Minibinder design against a Photobacterium YhaV family toxin

Target, a type II toxin-antitoxin system YhaV family toxin: MNVFEVNGYGLYALKIFNMEYRRLQAQADKLISKAEKLYAQGKVELAEQTLSKPAVKLFEAVRYITLNTVPANPNDKGFRLGNNMLGKKFNDWRRVKRKTLPDRYRLFFRFNSTPPKSIVYAWLNDETCLRKEGARTDAYHVFKGKLEAKKVPNSWDDLIAEAVALELNVEPKDGTTE

Starting minibinder, 65 residues: SEEREREILRGMKEILDKFMRAPGSNEEPVKRVLKILALAKFGVKVSDELADELYEEVKRRIEAE

Predicted structure:
């Protein structure tokens, strides 16, 4: 499996991240295919409306963030958590909020600048656990639960051992277009 | 890398070629679609200047057919 490299960082993900990434891509690809058909029919305005739907916007943001925003400077202070978000035990975790990511979404990752330089994308919340302070379904509460249950490894050695290559693109199969 | 950049540019030109051949296509909507699809497919933000450059290149190729 090929590991994509940006700014000297190998890009990895946990399987739970790649599963969500693949789900987002499938949703976006469905809308993109619909828009392409509408455009071919001369229905340009409807095609652009289709491409503006939330699923496309979310996937665009996640793709740009994982390939550009984080690798440009994974140590950026804006990715650091406050002490009361996950607790001091988990204070090495980083997350993206905003930066074209839609409101209430959080993308969690860790990195190591010691060669071989690596970034591991661990988890992106979905619609069932949007950021809402105080809620049991809050994104930080859910992610903390995954860490406490050891469903997401906290040690770097365990994390990188479990990680796989970040999935850059799952091309549609040839011959499925009309 | 240089190879990756060339692959992305080729992909963007293929997008333009597809949409520019559609009936009733117009320059500005085609360039907006390019910007959206470049982000979704390649993770690349396309500037207005690059969109204009690529559009004119593909237009010349289509006209030369």
């Amino acid at each position: 499996m090929n590991v994509f490299e940006v700014n000297g960082y190998g890009l990895y993900a946990l399987k739970i991240f790649n599963m969500e990434y693949r789900r987002l891509q499938a949703q976006a690809d469905k809308l993109i295919s619909k828009a392409e058909k509408l455009y071919a029919q001369g229905k340009v305005e409807l095609a652009e409306q289709t491409l503006s739907k939330p699923a496309v916007k979310l996937f665009e943001a996640v793709r740009y963030i994982t390939l550009n925003t984080v690798p440009a400077n994974p140590n950026d202070k804006g990715f650091r958590l406050g002490n009361n978000m996950l607790g001091k035990k988990f204070n090495d975790w980083r997350r993206v909020k905003r930066k074209t990511l839609p409101d209430r979404y959080r993308l969690f990752f860790r990195f190591n600048s010691t060669p071989p330089k690596s970034i591991v994308y661990a988890w992106l919340n979905d619609e069932t656990c949007l950021r809402k302070e105080g809620a049991r379904t809050d994104a930080y509460h859910v992610f903390k639960g995954k860490l406490e249950a050891k469903k997401v490894p906290n040690s770097w050695d365990d994390l990188i051992a479990e990680a796989v290559a970040l999935e850059l693109n799952v091309e549609p199969k040839d011959g499925t277009t009309e | 890398s240089e190879e990756r950049e060339r692959e992305i540019l080729r992909g963007m030109k293929e997008i333009l070629d597809k949409f520019m051949r559609a009936p009733g296509s117009n320059e500005e909507p085609v360039k907006r679609v390019l910007k959206i699809l470049a982000l979704a497919k390649f993770g690349v933000k396309v500037s207005d200047e690059l969109a204009d450059e690529l559009y004119e290149e593909v237009k010349r190729r289509i006209e030369a057919e």

Every structure and binding effect described here was computed, not measured.

1. V33H and L39H changed the binder's second helix, where V33 lay against target Y39 and L51, and L39 against target E60 and Y64. The mutant was dropped, predicted to bind far worse than the starting design. It had no reliable pose. Polar rings may have suited these hydrophobic contacts poorly, though neither swap was isolated.

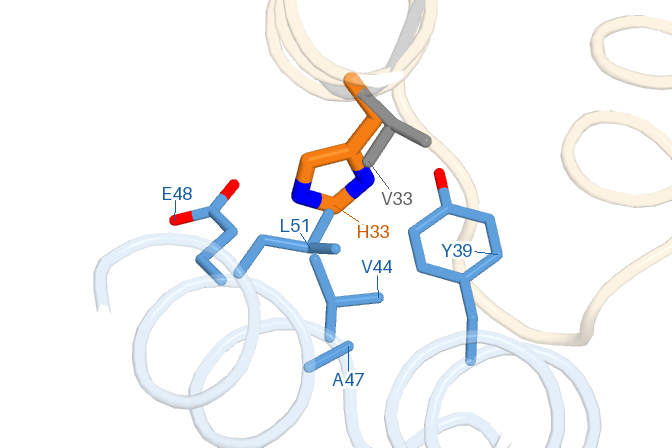
V33H near target Y39, E48 and L51, with the old side chain gray, the new one orange and target residues blue. Throughout, dashed lines are the polar contacts of just the one model drawn; the text follows the consensus of the predictions, so the two can differ.

2. K18L replaced a first-helix lysine salt-bridged to target E36, and A40G a second-helix alanine touching target F59 and R63. The modelled interface was far worse than that of the current lead, still the starting design. The binder's placement was uncertain; losing the charge pair or loosening the helix with glycine could have been responsible.

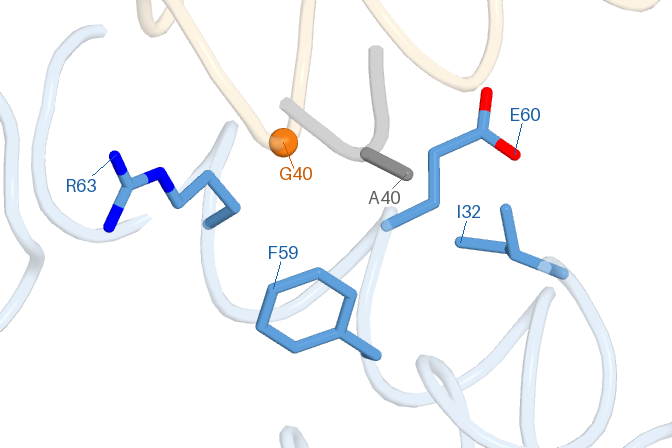
A40G beside target I32, F59, E60 and R63.

3. R32H and F42L altered the second helix, where R32 formed a salt bridge with target E48 and F42 grazed target R63 and L67. The pair was expected to leave affinity about intact and was not kept. H32 hydrogen-bonded to target E48, perhaps standing in for the bridge, while L42 only brushed target V170 and E171.

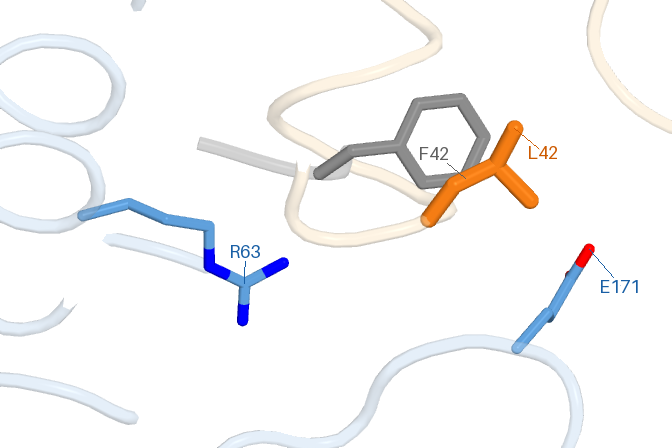
F42L with target R63 and E171.

4. E7K changed a first-helix residue with no steady partner, and I36E a second-helix residue resting on target L51. The mutant was a keeper, predicted to bind better, and became the current lead. Binder E36 retained the L51 contact and paired with target K57, despite the nearby negative charge of target E60. K7 grazed target E171, and binder K41 gained a salt bridge to target E36. The new charge pairs plausibly helped, but neither swap could take sole credit.

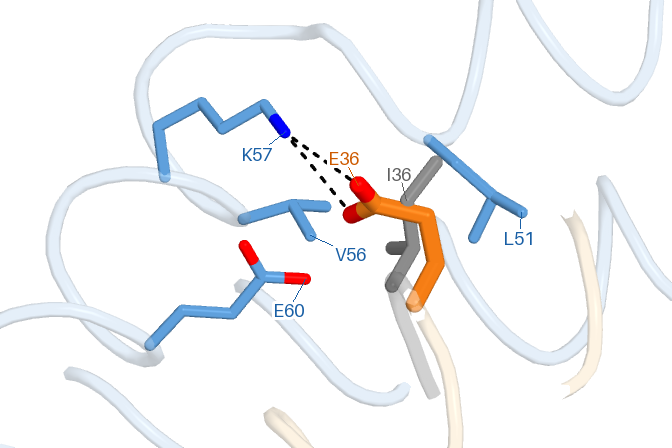
I36E among target L51, V56, K57 and E60.

5. L39E replaced the second-helix leucine lying across target E60 and Y64. Its predicted interface was far worse than the current lead's. The glutamate lost Y64 and sat beside target E60, apparently trading hydrophobic packing for repulsion between two acids.

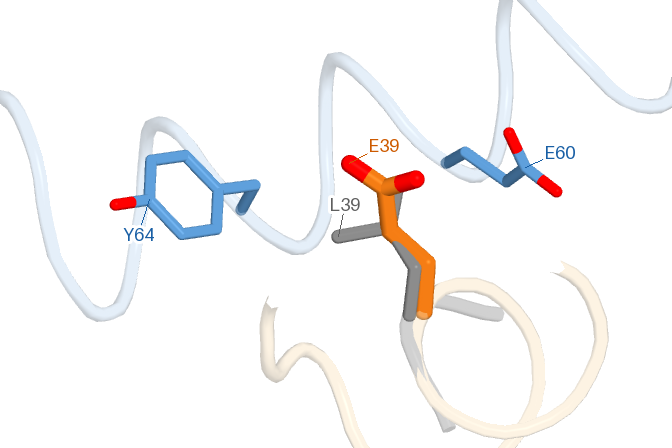
L39E beside target E60 and Y64.

6. V30T and L37Y changed the second helix, where the V30 backbone hydrogen-bonded to target Y39 and L37 touched target E36. Together they were expected to lower affinity sharply. No dependable pose emerged, so contacts could not show whether threonine's polarity or tyrosine's bulk mattered.

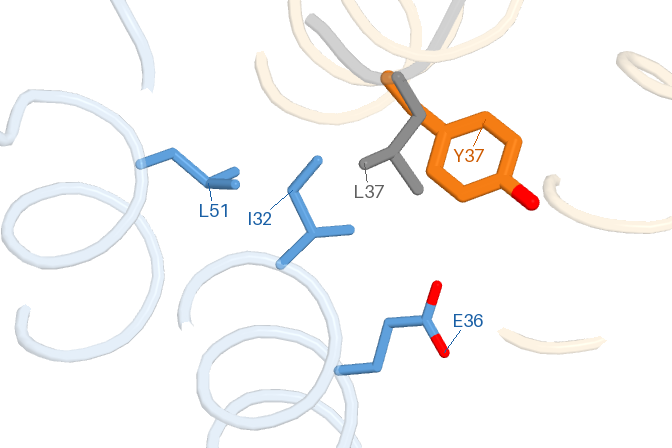
L37Y with target I32, E36 and L51.

7. L37Y came next with K41L. Both old residues met target E36, K41 through a salt bridge, and the K41 backbone bonded to target R63. This mutant was dropped, with far weaker predicted binding. Y37 packed against target I32 and L51 and made hydrogen bonds, but L41 merely skimmed target R63 and V170. Losing the lysine's bonds may have hurt, although tyrosine, common to this mutant and the previous one, was also suspect.

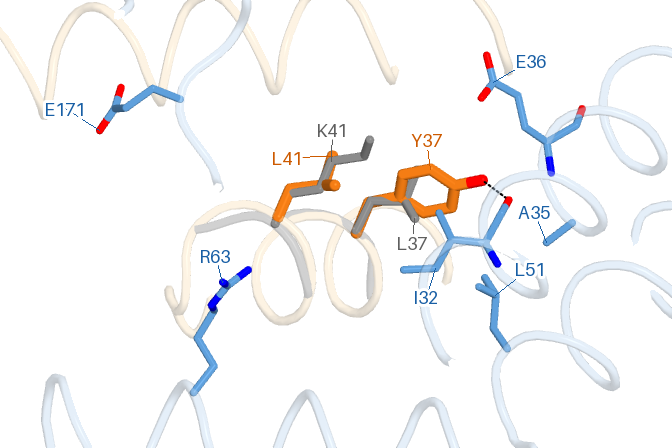
K41L and L37Y near target I32, E36, L51 and R63.

8. F19L replaced a first-helix phenylalanine pressed against target E36 and Y39. The computed interface was far better than the current lead's, and the swap was carried forward. L19 touched only target Y39, while binder V33 gained contact with target E48. The smaller hydrophobic side chain may have let the helices settle more comfortably onto the target.

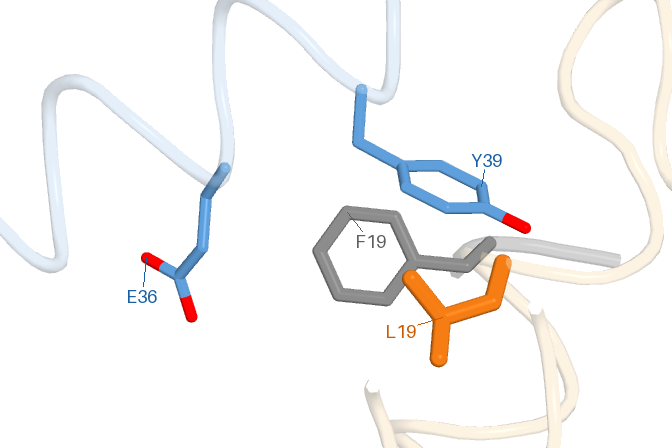
F19L beside target E36 and Y39.

9. K41Y exchanged the second-helix lysine that bridged to target E36. It was expected to leave affinity roughly unchanged, and lysine stayed. Y41 hydrogen-bonded to that glutamate, leaned on target I32 and kept the backbone bond to target R63, which probably compensated for the lost charge pair.

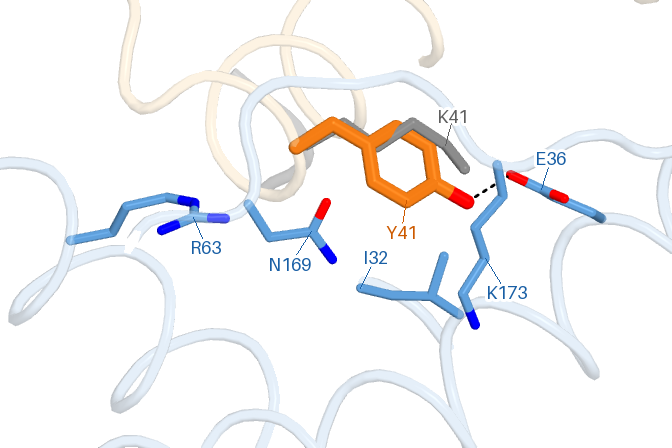
K41Y with target I32, E36 and R63.

10. E14D changed a first-helix residue without lasting target contact, and A22M a loop alanine resting on target Y39. Predicted to bind far worse, the mutant was dropped. D14 remained unengaged and M22 reached target Y39 and A40, but binder P29 lost target V44. The long methionine may have displaced the start of the second helix, though aspartate could also have weakened the first.

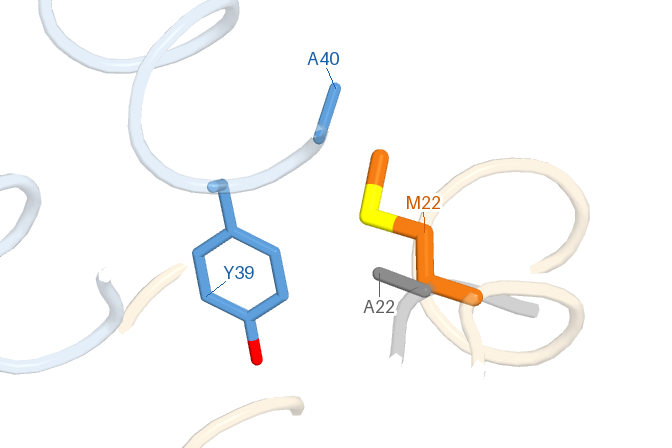
A22M beside target Y39 and A40.

11. P29K replaced the proline that sat on target V44, early in the second helix. The modelled interface fell far below the current lead's. K29 scarcely reached V44, binder E36 lost its bridge to target K57, and binder L39 left target Y64. Despite new contacts at binder L37 and K41, this suggested that the rigid proline had helped position the whole helix.

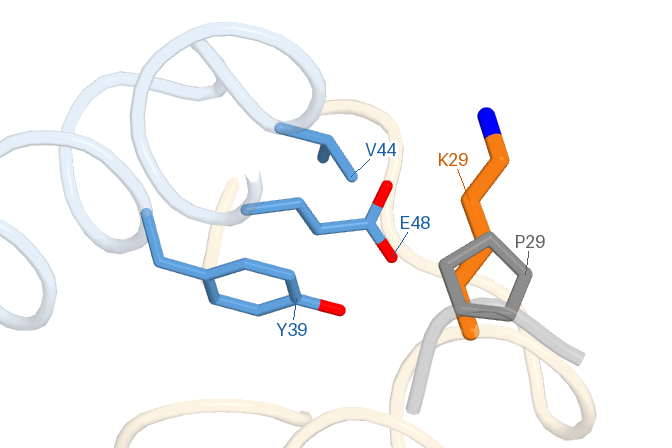
P29K near target Y39, V44 and E48.

12. L39N and K41Y replaced the leucine on target E60 and Y64 and the lysine paired with target E36. The swaps were expected to reduce affinity greatly. N39 hydrogen-bonded to target E60 but lost Y64, while Y41 again met target I32 and E36. Since K41Y alone had been neutral, the missing leucine packing was the likelier cause.

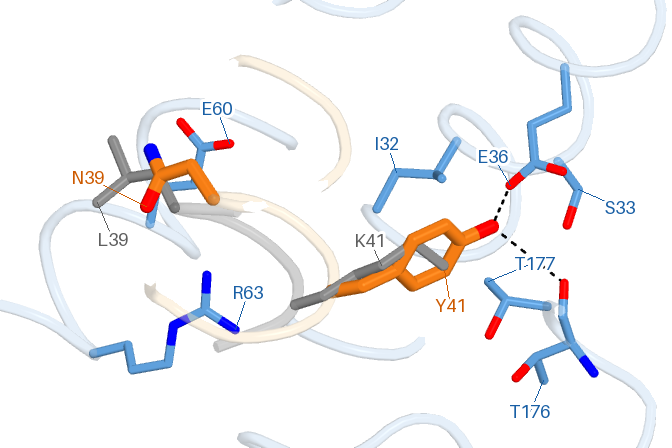
K41Y and L39N among target I32, E36, E60 and R63.

13. E14R changed the unengaged first-helix glutamate, and P23Y a loop proline that lightly touched target A40 and G42. The mutant was dropped for far worse predicted binding. It could not be placed reliably, leaving no contacts to explain the result; the loop may have needed proline's stiffness.

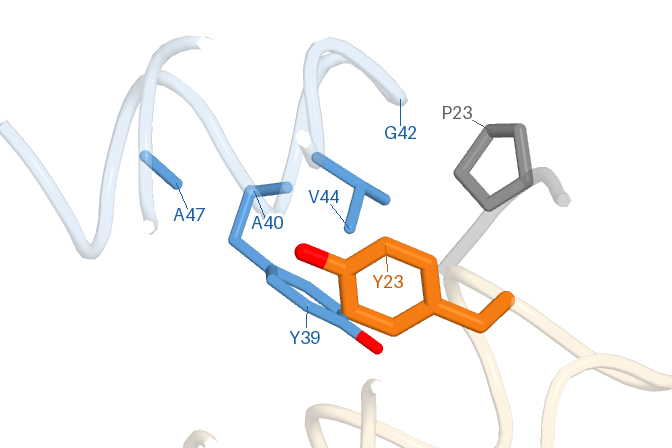
P23Y laid onto the earlier design's pose, near target Y39, A40 and G42.

14. K7Y replaced a first-helix lysine that by then rested on target P172. Its predicted interface was about equal to the current lead's, so K7 remained. Y7 lay against target V170 and P172 and hydrogen-bonded to the backbone of target E171. This stretch near the target's C-terminus may have been too flexible to reward extra contacts.

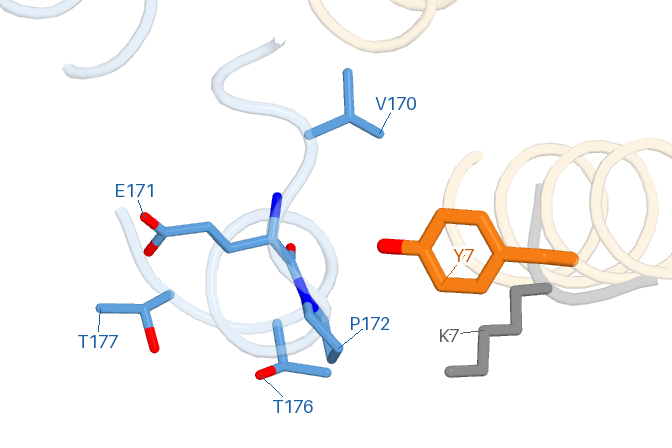
K7Y with target V170, E171 and P172.

15. A22V changed the loop alanine on target Y39, and A40H the second-helix alanine whose backbone bonded to target R63. The pair was expected to raise affinity, and both swaps were kept. V22 touched target Y39 and A40. H40 retained the backbone bond, packed against target A28, D29, I32 and F59, and hydrogen-bonded to D29. Binder S25 also gained a hydrogen bond to target Y39. Histidine seemed to fill unused space, but its share could not be separated from valine's.

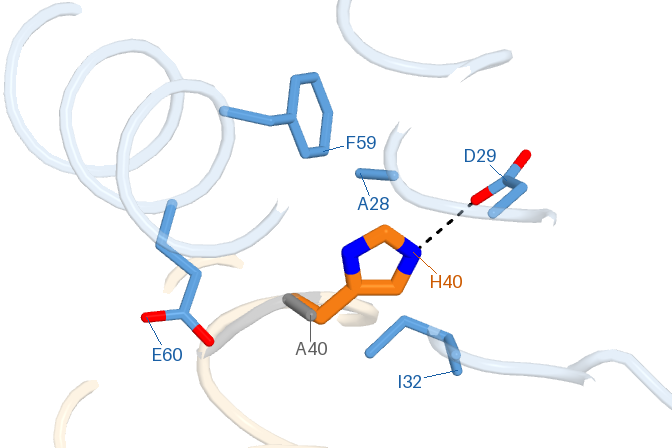
A40H among target A28, D29, I32 and F59.

16. K18G and L19K altered the first helix, where K18 no longer had a steady partner and L19 lay on target Y39. This mutant was dropped, computed to bind far worse. K19 moved to target A40, binder L16 and M20 met target Y39, and binder V22 and R4 lost their contacts. A charge at a hydrophobic site, a helix-loosening glycine, or both probably shifted the pose.

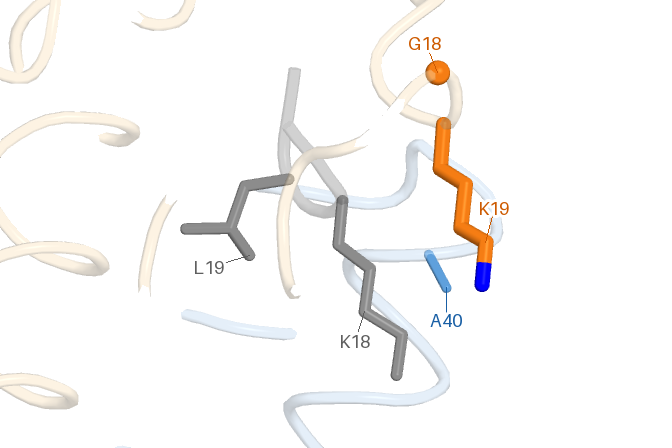
L19K and K18G near target A40, with the old binder laid onto the new pose.

The best design overall was mutant 15, carrying E7K, F19L, A22V, I36E and A40H. It was predicted to bind far better than the start, with a confidently modelled interface.

Final sequence: SEERERKILRGMKEILDKLMRVPGSNEEPVKRVLKELALHKFGVKVSDELADELYEEVKRRIEAE

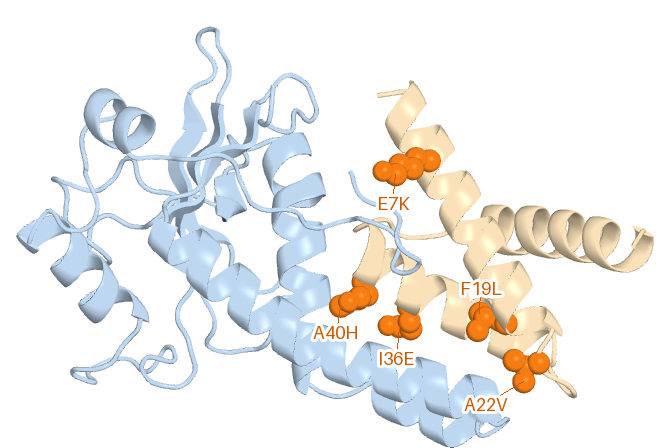
The final complex, with the target pale blue, the binder pale orange and side chains that differ from the start as orange spheres.

The predictions favored a binder whose second helix carried most of the interface. It held proline at 29 on target V44, valine at 33 on target Y39 and L51, leucine at 37 on target I32 and E36, and leucine at 39 on target E60 and Y64. Around these, binder R32, E36 and K41 paired with target E48, K57 and E36 respectively, although hydrogen-bonding replacements were tolerated at 32 and 41. Target Y39 was best served by leucine at binder position 19, the clearest single gain. Valine at 22 and histidine at 40, the latter reaching target D29 and F59, were favored as a pair.

The predictions argued most directly against acidic or polar side chains at binder position 39 and lysine at 29. Evidence from paired swaps also counseled against histidine at 33, tyrosine at 23 or 37, leucine at 41, methionine at 22, lysine at 19 and glycine in either helix. Extra contacts from position 7 to the target's C-terminal stretch brought no predicted benefit.